Our target was the tRNA (pseudouridine(54)-N(1))-methyltransferase of Natronomonas pharaonis, and our binder was a 77-residue miniprotein. Every complex we will look at was predicted, and every effect on binding was computed from those models rather than measured.

The target sequence: MRQFIVIGHDVPTDPDAVSLADLPGAGRLDVLCRCLNSAFFLSHDLRDNVRVWLVVGDEYAIRFEGSELRRLNPDERSTAALVRGALAAREKAIGSMAANPSPGVYIRTQSLSGLLESVADDGPLVTLHEDGQPVVDIDPSAEPTFVLSDHHSFDDAETALLAAHADRRVSLGPEPLHADHAITVAHNYLDTDGYNRY

The starting design: SLAHRYMNSPNPGERIMFARSVATDVLGRMGLTPDSEEYYPALFDGQDILLDFNEEHPDEPFTEEEYKELVYERLTQ

Computed backbone of the complex, before any changes:
């Protein structure tokens, strides 16, 4: 199982504030949609051993479970419709209970801090950051959970939280990458067994 | 048929993408566009109709047009 946690800094929690005709105007929800696309899609298949968490408003965690997805499509607007549908179900996510508004899509009331604690035992927790150690220092067999930001850098509170919880801070290469491209590079590192198998 | 082979692909992604392609064509025939409030709920329903139908009837070799007619009938009722 590979996991990705993407922090959506500006995406509204109110689905009525999300216009599918203007995804950049919805706190750059287009970035999160591209991350979902990069996480799950191959040319003619959908990755089933991948889980993505979108953290919205530091209040909701939306989980996409690759083995259960039936409605994920590669275009940004249909993906955003799934995210908006999950946010519309947010009031059913009571306490530790998740709501399941679509196959493979779950929403729960959970902060980034709570999410990081909940995934702590799933495998190494790895922050993706341009100033991190080289990705080749990570065991490619370890089934990691990567944490990455949207179009904003991690803020001071997030940096402190990740320093306390993450096992490593890792760079994927010498150039800063868009969030979705970082996911693709992370996948390729793991798929190639650390750039050793082609 | 080629359509039936896609709906029976061992790859879930191929089944989902084909179901989407059929549903998109049907929504266009219904006069819906991505700007319609009901477009994405209808798209998801159309995908589900095909995926559920094929799970229940995997041996029925529907043509692409037969799949489209199935979806159209169910979405317009």
């Amino acid at each position: 199982m590979r996991q990705f946690i993407v922090i959506g800094h500006d995406v509204p929690t109110d689905p009525d504030a999300v216009s599918l005709a203007d995804l950049p105007g919805a706190g750059r929800l287009d970035v999160l949609c591209r991350c979902l696309n990069s996480a799950f899609f191959l040319s003619h298949d959908l990755r089933d051993n991948v889980r993505v968490w979108l953290v919205v408003g530091d209040e909701y965690a939306i989980r996409f479970e690759g083995s259960e997805l039936r409605r994920l499509n590669p275009d940004e607007r249909s993906t955003a419709a799934l995210v908006r549908g999950a946010l519309a179900a947010r009031e059913k996510a009571i306490g530790s209970m998740a709501a399941n508004p679509s196959p493979g899509v779950y929403i729960r009331t959970q902060s980034l801090s709570g999410l990081l604690e909940s995934v702590a035992d799933d495998g190494p927790l790895v922050t993706l950051h341009e100033d991190g150690q080289p990705v080749v220092d990570i065991d490619p067999s370890a089934e990691p959970t990567f944490v990455l930001s949207d179009h904003h850098s991690f803020d001071d509170a997030e940096t402190a939280l990740l320093a306390a919880h993450a096992d490593r801070r890792v760079s994927l290469g010498p150039e800063p990458l868009h969030a979705d491209h970082a996911i693709t590079v992370a996948h390729n590192y793991l798929d190639t067994d650390g750039y050793n198998r082609y | 048929s080629l359509a039936h082979r896609y709906m029976n692909s061992p790859n879930p992604g191929e089944r989902i993408m084909f179901a989407r392609s059929v549903a998109t064509d049907v929504l266009g025939r219904m006069g819906l566009t991505p700007d319609s409030e009901e477009y994405y709920p209808a798209l998801f329903d159309g995908q589900d109709i095909l995926l559920d139908f094929n799970e229940e009837h995997p041996d029925e070799p529907f043509t692409e047009e037969e799949y489209k007619e199935l979806v159209y009938e169910r979405l317009t009722q």

Let's begin with how that design sat. Along its third helix, Tyr40 and Phe44 rested against the target helix bearing Ala81, Gln47 hydrogen-bonded to target Asn73, and Asp48 and Asp52 formed salt bridges with target Arg71 and Arg70, respectively. In the preceding binder loop, Pro34 and Asp35 held target Arg77. The second helix reached target His44, Arg70, Asn73 and Asp75, and just before it, binder Asn11 touched target Asp45. Each trial was compared with the best design so far, which we will call the reference.

## Trial 1: Position 11

Asn11Leu improved predicted binding and became part of the reference. In this loop, asparagine had touched only target Asp45, whereas leucine reached His44 as well. A nonpolar side chain may have fitted better beside the histidine ring, at least in the surroundings of the starting design.

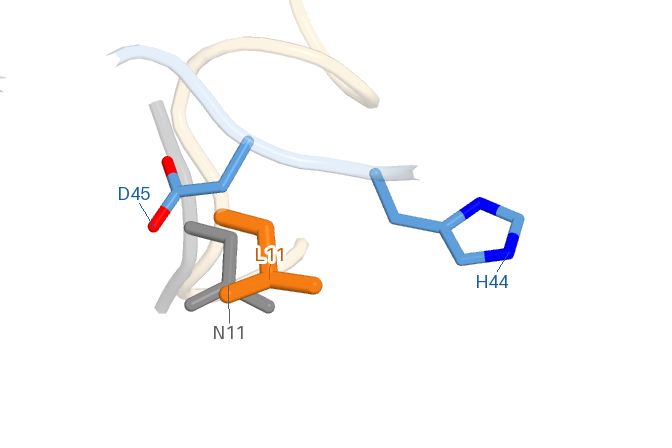
Asn11Leu beside target His44 and Asp45, with the old side chain in gray, the new one in orange and target residues in blue. Dashes in these pictures mark polar contacts in a single prediction; a bond that most other predictions lack is treated as absent in the text.

## Trial 2: Positions 14 and 20

With Glu14Asp/Arg20Tyr, computed binding went up slightly, and both second-helix mutations were carried forward. Glu14 had simply leaned on target His44, while the shorter aspartate hydrogen-bonded to it, including backbone to backbone. Tyr20 kept the arginine's contact with target Asn73, traded its Asp75 salt bridge for a hydrogen bond, lost a bond to Ser78 and added contact with Pro74, a natural partner for an aromatic ring. Binder Ile16 and Met17 also gained contacts with target Leu46 and Pro74, respectively. We cannot credit either mutation alone.

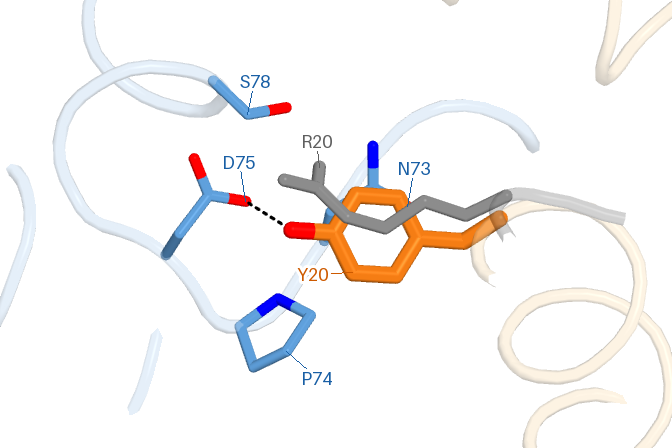
Arg20Tyr with target Asn73, Pro74, Asp75 and Ser78.

## Trial 3: Position 20

Tyr20Met left predicted binding unchanged, so tyrosine stayed. Methionine still lay against target Asn73 and Pro74 but made no hydrogen bond to Asp75. That suggests neither the ring nor its hydroxyl was essential.

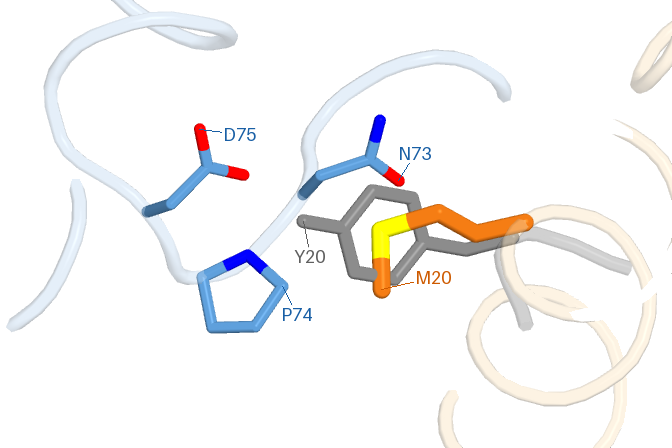
Tyr20Met near target Asn73, Pro74 and Asp75.

## Trial 4: Position 44

Computed binding held steady with Phe44Trp, which was not kept. From the third helix, tryptophan covered the same target residues as phenylalanine: Arg71, Ala81 and Leu82. The patch apparently had room for a larger ring but offered no reward for it.

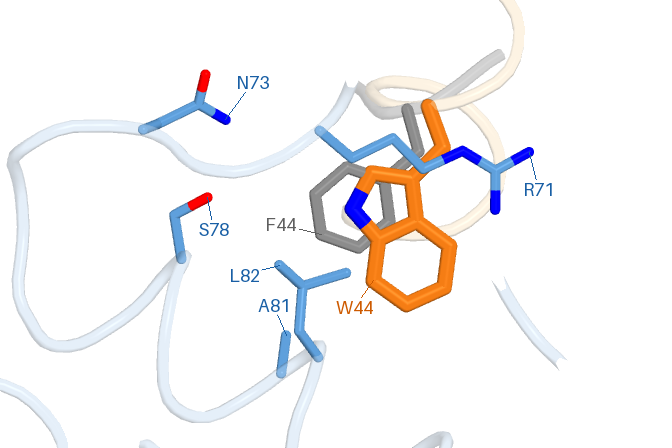
Phe44Trp among target Arg71, Asn73, Ser78, Ala81 and Leu82.

## Trial 5: Positions 11 and 34

Leu11Asn/Pro34Glu made no real difference to predicted binding, and the reference stood. Glu34 preserved proline's backbone hydrogen bond to target Arg77 and added a salt bridge, but also brought its negative charge near target Asp75. In the other loop, Asn11 bonded to the backbone of target His44, while binder Asp14 lost its bonds to that residue. Gains and losses may have cancelled, or all may have been small.

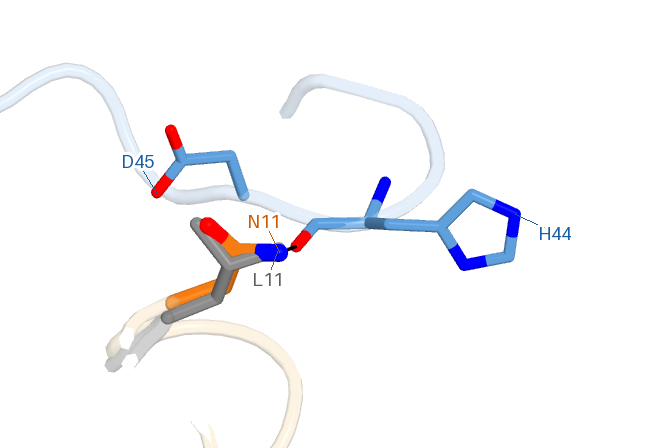
Leu11Asn beside target His44 and Asp45.

## Trial 6: Position 52

Asp52Lys greatly reduced predicted binding and was discarded. The third-helix aspartate had paired with target Arg70, while lysine found no lasting partner. Binder Leu11 and Ile16 lost contacts too, and small gains elsewhere did not compensate. The likely explanation is that a positive charge now stood where the target's arginine favored a negative one.

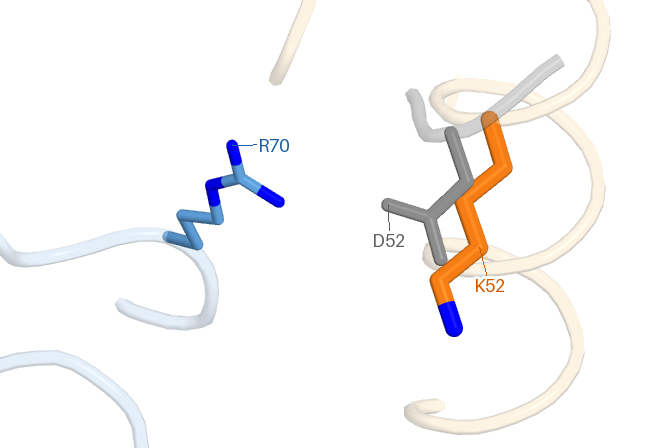
Asp52Lys and target Arg70.

## Trial 7: Position 40

Computed binding went down with Tyr40Thr, so we kept the tyrosine. Its ring had stretched from the third helix across target Leu20, Arg77, Ser78 and Ala81, whereas threonine reached only Ala81. The small side chain probably left too much of that surface uncovered. Binder Leu11 and Asp14 also lost interactions with target His44.

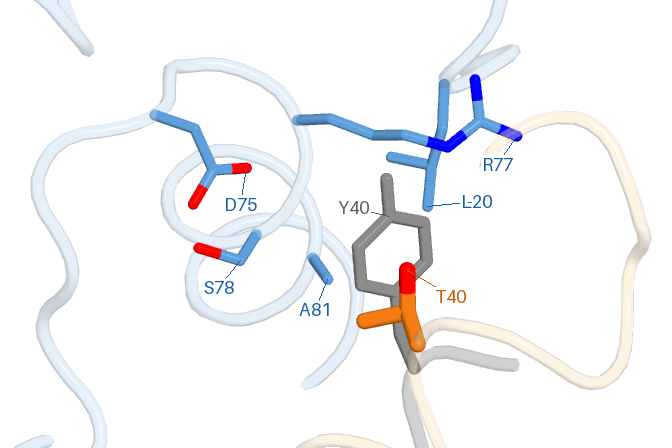
Tyr40Thr with target Leu20, Asp75, Arg77, Ser78 and Ala81.

## Trial 8: Position 52

Asp52Tyr reduced predicted binding and was set aside. Tyrosine rested against target Arg70, but the salt bridge was gone, and binder Ile16 and Leu51 lost their hold on that arginine. Compare this with lysine: removing the negative charge hurt, and reversing it hurt more. Charge seems to have been what mattered here.

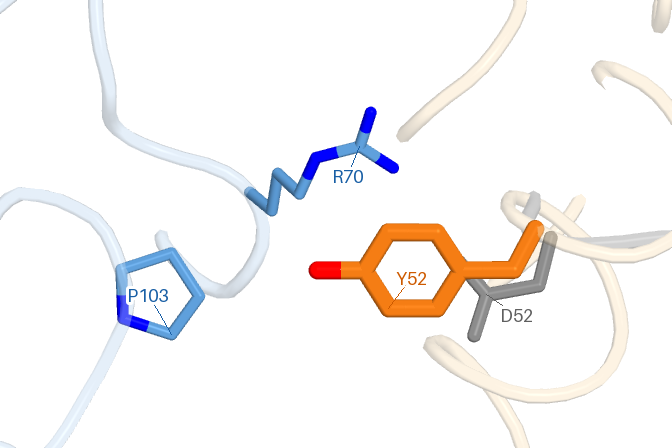
Asp52Tyr with target Arg70 and Pro103.

## Trial 9: Positions 20 and 51

After Tyr20Phe/Leu51Arg, predicted binding was essentially unchanged, and neither mutation was retained. Lacking the hydroxyl, Phe20 touched target Asn73 and Asp75 without the hydrogen bond or the Pro74 contact. Arg51, in the third helix, lay along target Arg70 as leucine had and bonded to its backbone. That bond may have offset the repulsion between the arginines, though paired mutations leave this uncertain.

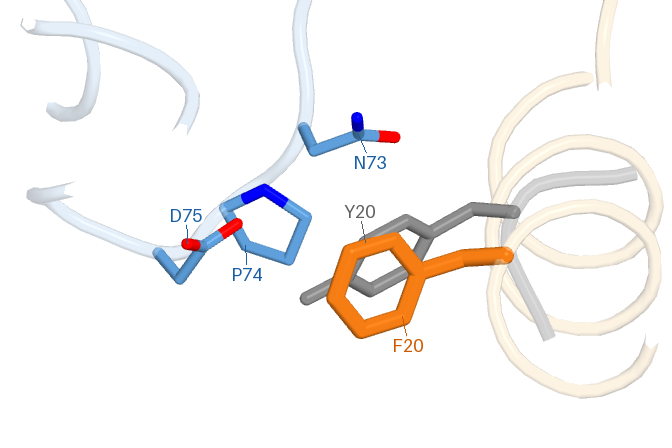
Tyr20Phe near target Asn73, Pro74 and Asp75.

## Trial 10: Position 14

Asp14Tyr left computed binding about where it was, and aspartate remained. Tyrosine replaced the hydrogen bonds to target His44 with simple contact. However attractive those bonds looked, the model apparently did not depend on them.

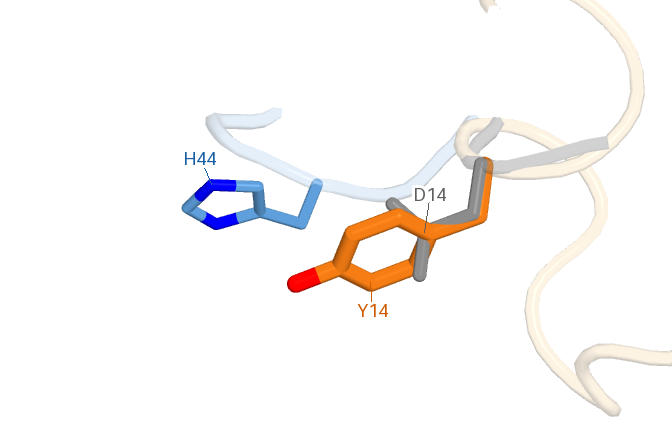
Asp14Tyr beside target His44.

## Trial 11: Position 11

Leu11Asn, this time alone, left predicted binding unchanged, so the reference kept leucine. Asparagine touched target Asp45 but not His44, and binder Asp14 lost its bonds to that histidine. Notice that undoing our first mutation did not undo its gain. Leucine's advantage may have faded once positions 14 and 20 had changed, although the contacts do not tell us why.

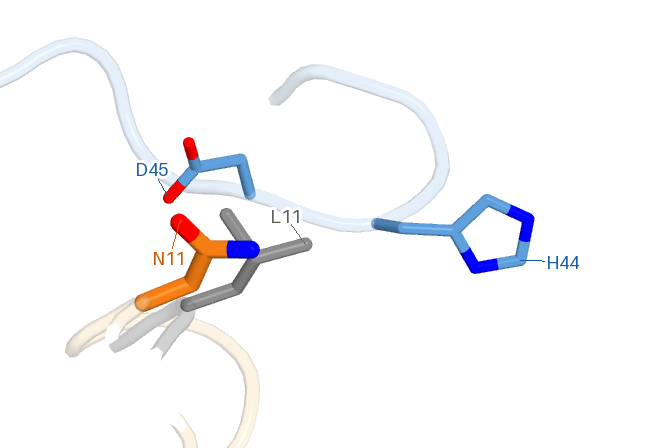
Leu11Asn with target His44 and Asp45.

## Trial 12: Position 35

With Asp35Trp, computed binding went down, and the mutation was dropped. The loop aspartate had formed a salt bridge with target Arg77, which tryptophan only grazed. A bridge in the reference between binder Glu55 and target Arg70 also disappeared. As at position 52, a ring seemed a poor substitute for an acid facing an arginine.

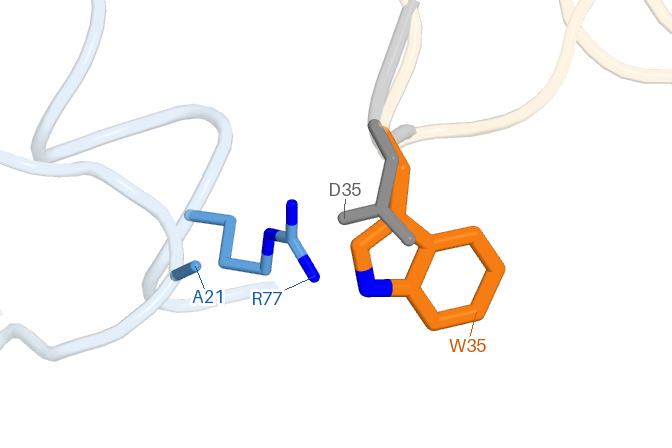
Asp35Trp with target Ala21 and Arg77.

## Trial 13: Position 51

Predicted binding stayed level with Leu51Phe, and we kept leucine. Either side chain could lean on target Arg70. That arginine gained a salt bridge to binder Asp48 while losing binder Glu55 and Ile16 as partners, in what looks like an even exchange.

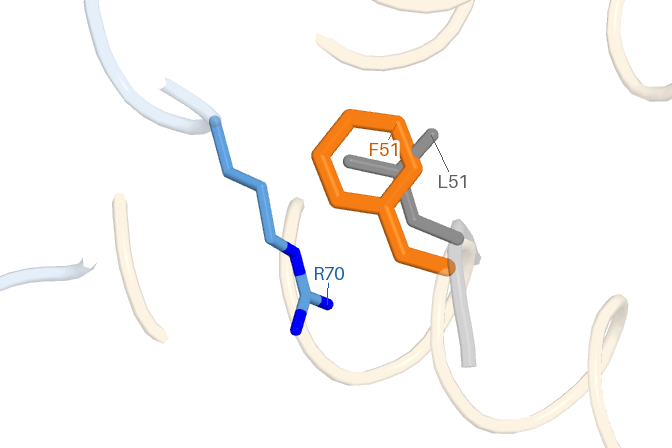
Leu51Phe beside target Arg70.

## Trial 14: Positions 13 and 17

Gly13Arg/Met17Ile, both in the second helix, produced no clear change in computed binding and were not adopted. Glycine had hardly met the target, while arginine spread over target Phe41, Leu42, His44 and Asp45 and bonded to the backbone of Leu42 and Ser43. Ile17 touched target Pro74, as methionine had. Interactions lost at binder Asp14, Ile16 and Glu55 may have balanced the additions.

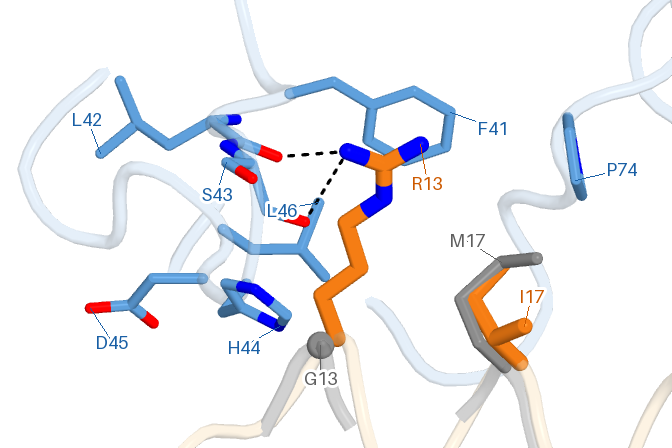
Gly13Arg/Met17Ile with target Phe41 through Leu46 and Pro74.

## Trial 15: Position 13

Gly13Lys left predicted binding unchanged, and glycine stayed. Much like arginine, lysine reached target Phe41, His44 and Asp45 and bonded to the backbone of Leu42 and Ser43. Once more, binder Asp14 lost its backbone bond to target His44, and binder Ile16 left target Leu46. Filling this space seemed to rearrange the interface without a net benefit.

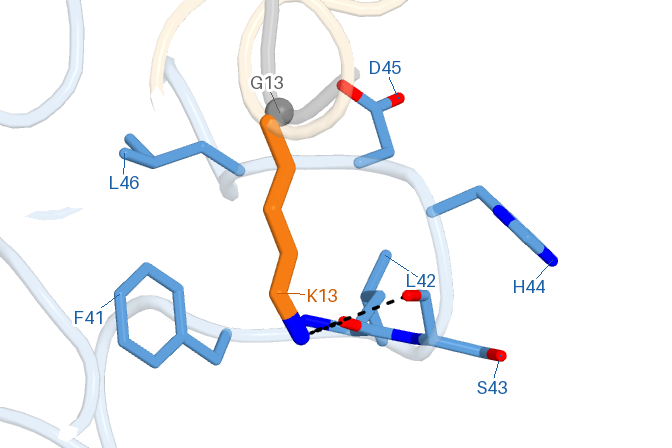
Gly13Lys alongside target Phe41 through Leu46.

## Trial 16: Position 44

Computed binding went down sharply with Phe44Leu, which was rejected. Leucine still touched target Arg71, Ala81 and Leu82, and even added a backbone hydrogen bond to Arg71, so its own contacts do not explain the drop. Elsewhere, binder Tyr20 lost its interactions with target Pro74 and Asp75, while binder Glu37 found target Ser19 and Arg84. Since tryptophan was tolerated, a broad aromatic side chain may have been needed to seat the binder.

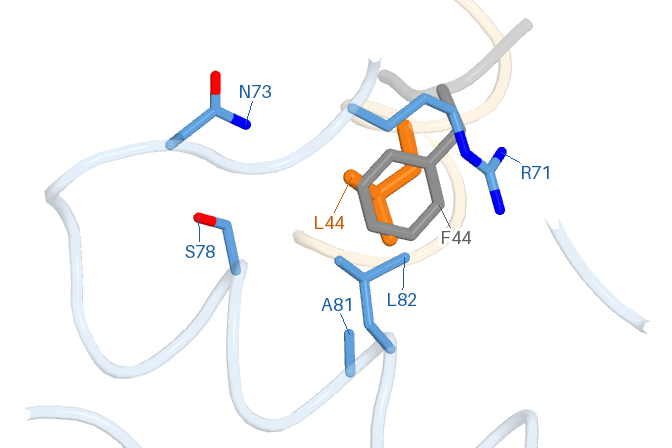
Phe44Leu among target Arg71, Asn73, Ser78, Ala81 and Leu82.

## Trial 17: Position 34

Pro34Tyr had no appreciable effect on predicted binding, so proline remained. Tyrosine added contact with target Arg77 and preserved the backbone hydrogen bond to it. Glutamate had preserved that bond too, suggesting that this loop position worked mainly through its backbone.

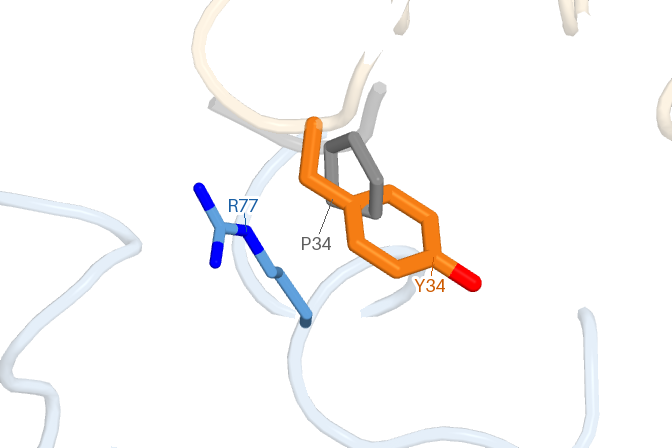
Pro34Tyr beside target Arg77.

## Trial 18: Position 12

Pro12Arg improved predicted binding and gave us a new reference. At the start of the second helix, proline had only brushed target Asp45. Arginine formed a salt bridge with the target's Asp48, hydrogen-bonded to the backbone of target Gly66 and Leu69, and lay against Ser67. The binder backbone at positions 12 and 13 also bonded to target Asp45. Arginine's long reach and positive, hydrogen-bond-donating tip probably suited this cluster of acidic and backbone oxygens.

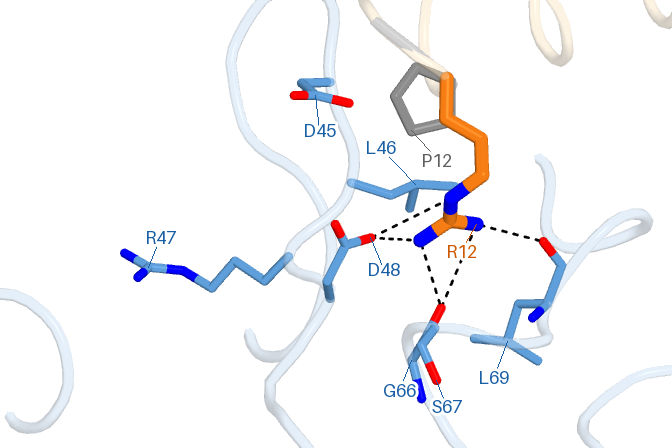
Pro12Arg with target Asp45 through Asp48, Gly66, Ser67 and Leu69.

## The final design

The best design overall carried Asn11Leu/Pro12Arg/Glu14Asp/Arg20Tyr. Its predicted binding was greatly improved over the start, and its interface was modelled with confidence.

The final sequence: SLAHRYMNSPLRGDRIMFAYSVATDVLGRMGLTPDSEEYYPALFDGQDILLDFNEEHPDEPFTEEEYKELVYERLTQ

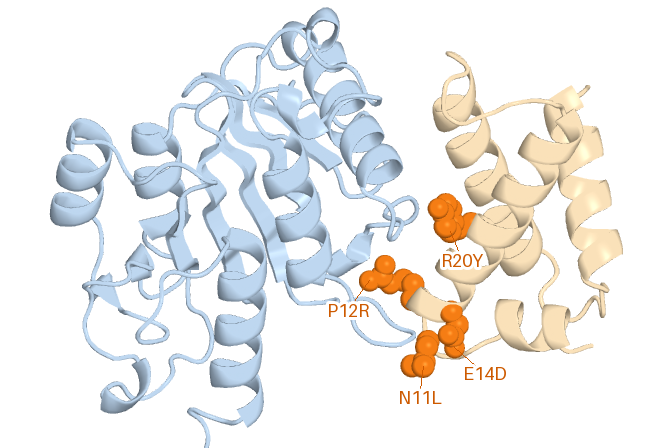
The whole final complex, with the target in pale blue, the binder in pale orange and side chains that differ from the start as orange spheres.

So what did this target want from a binder? First, the predictions favored acids facing its arginines, with binder Asp52 opposite target Arg70 and binder Asp35 opposite target Arg77. Second, they favored large aromatic side chains against the target helix around Ala81: tyrosine at binder position 40, and phenylalanine or tryptophan at 44. Third, they favored arginine at binder position 12, reaching target Asp48 and the backbone of Gly66 and Leu69. Binder Gln47 and Asp48 kept their polar contacts in the final design but were never mutated, so their importance went untested.

There was more freedom at binder positions 13, 14, 17, 20, 34 and 51. Aspartate at 14 and tyrosine at 20 helped slightly as a pair, yet each could be replaced, and leucine at 11 showed an advantage only in the starting design.

The predictions argued against shrinking the aromatics at 40 and 44, against trading the acids at 35 and 52 for rings, and especially against a positive charge at 52. They also counselled against trusting extra contacts for their own sake: long basic side chains reached new target surface from both positions 12 and 13, but computed binding went up only at 12, where the existing contacts were preserved.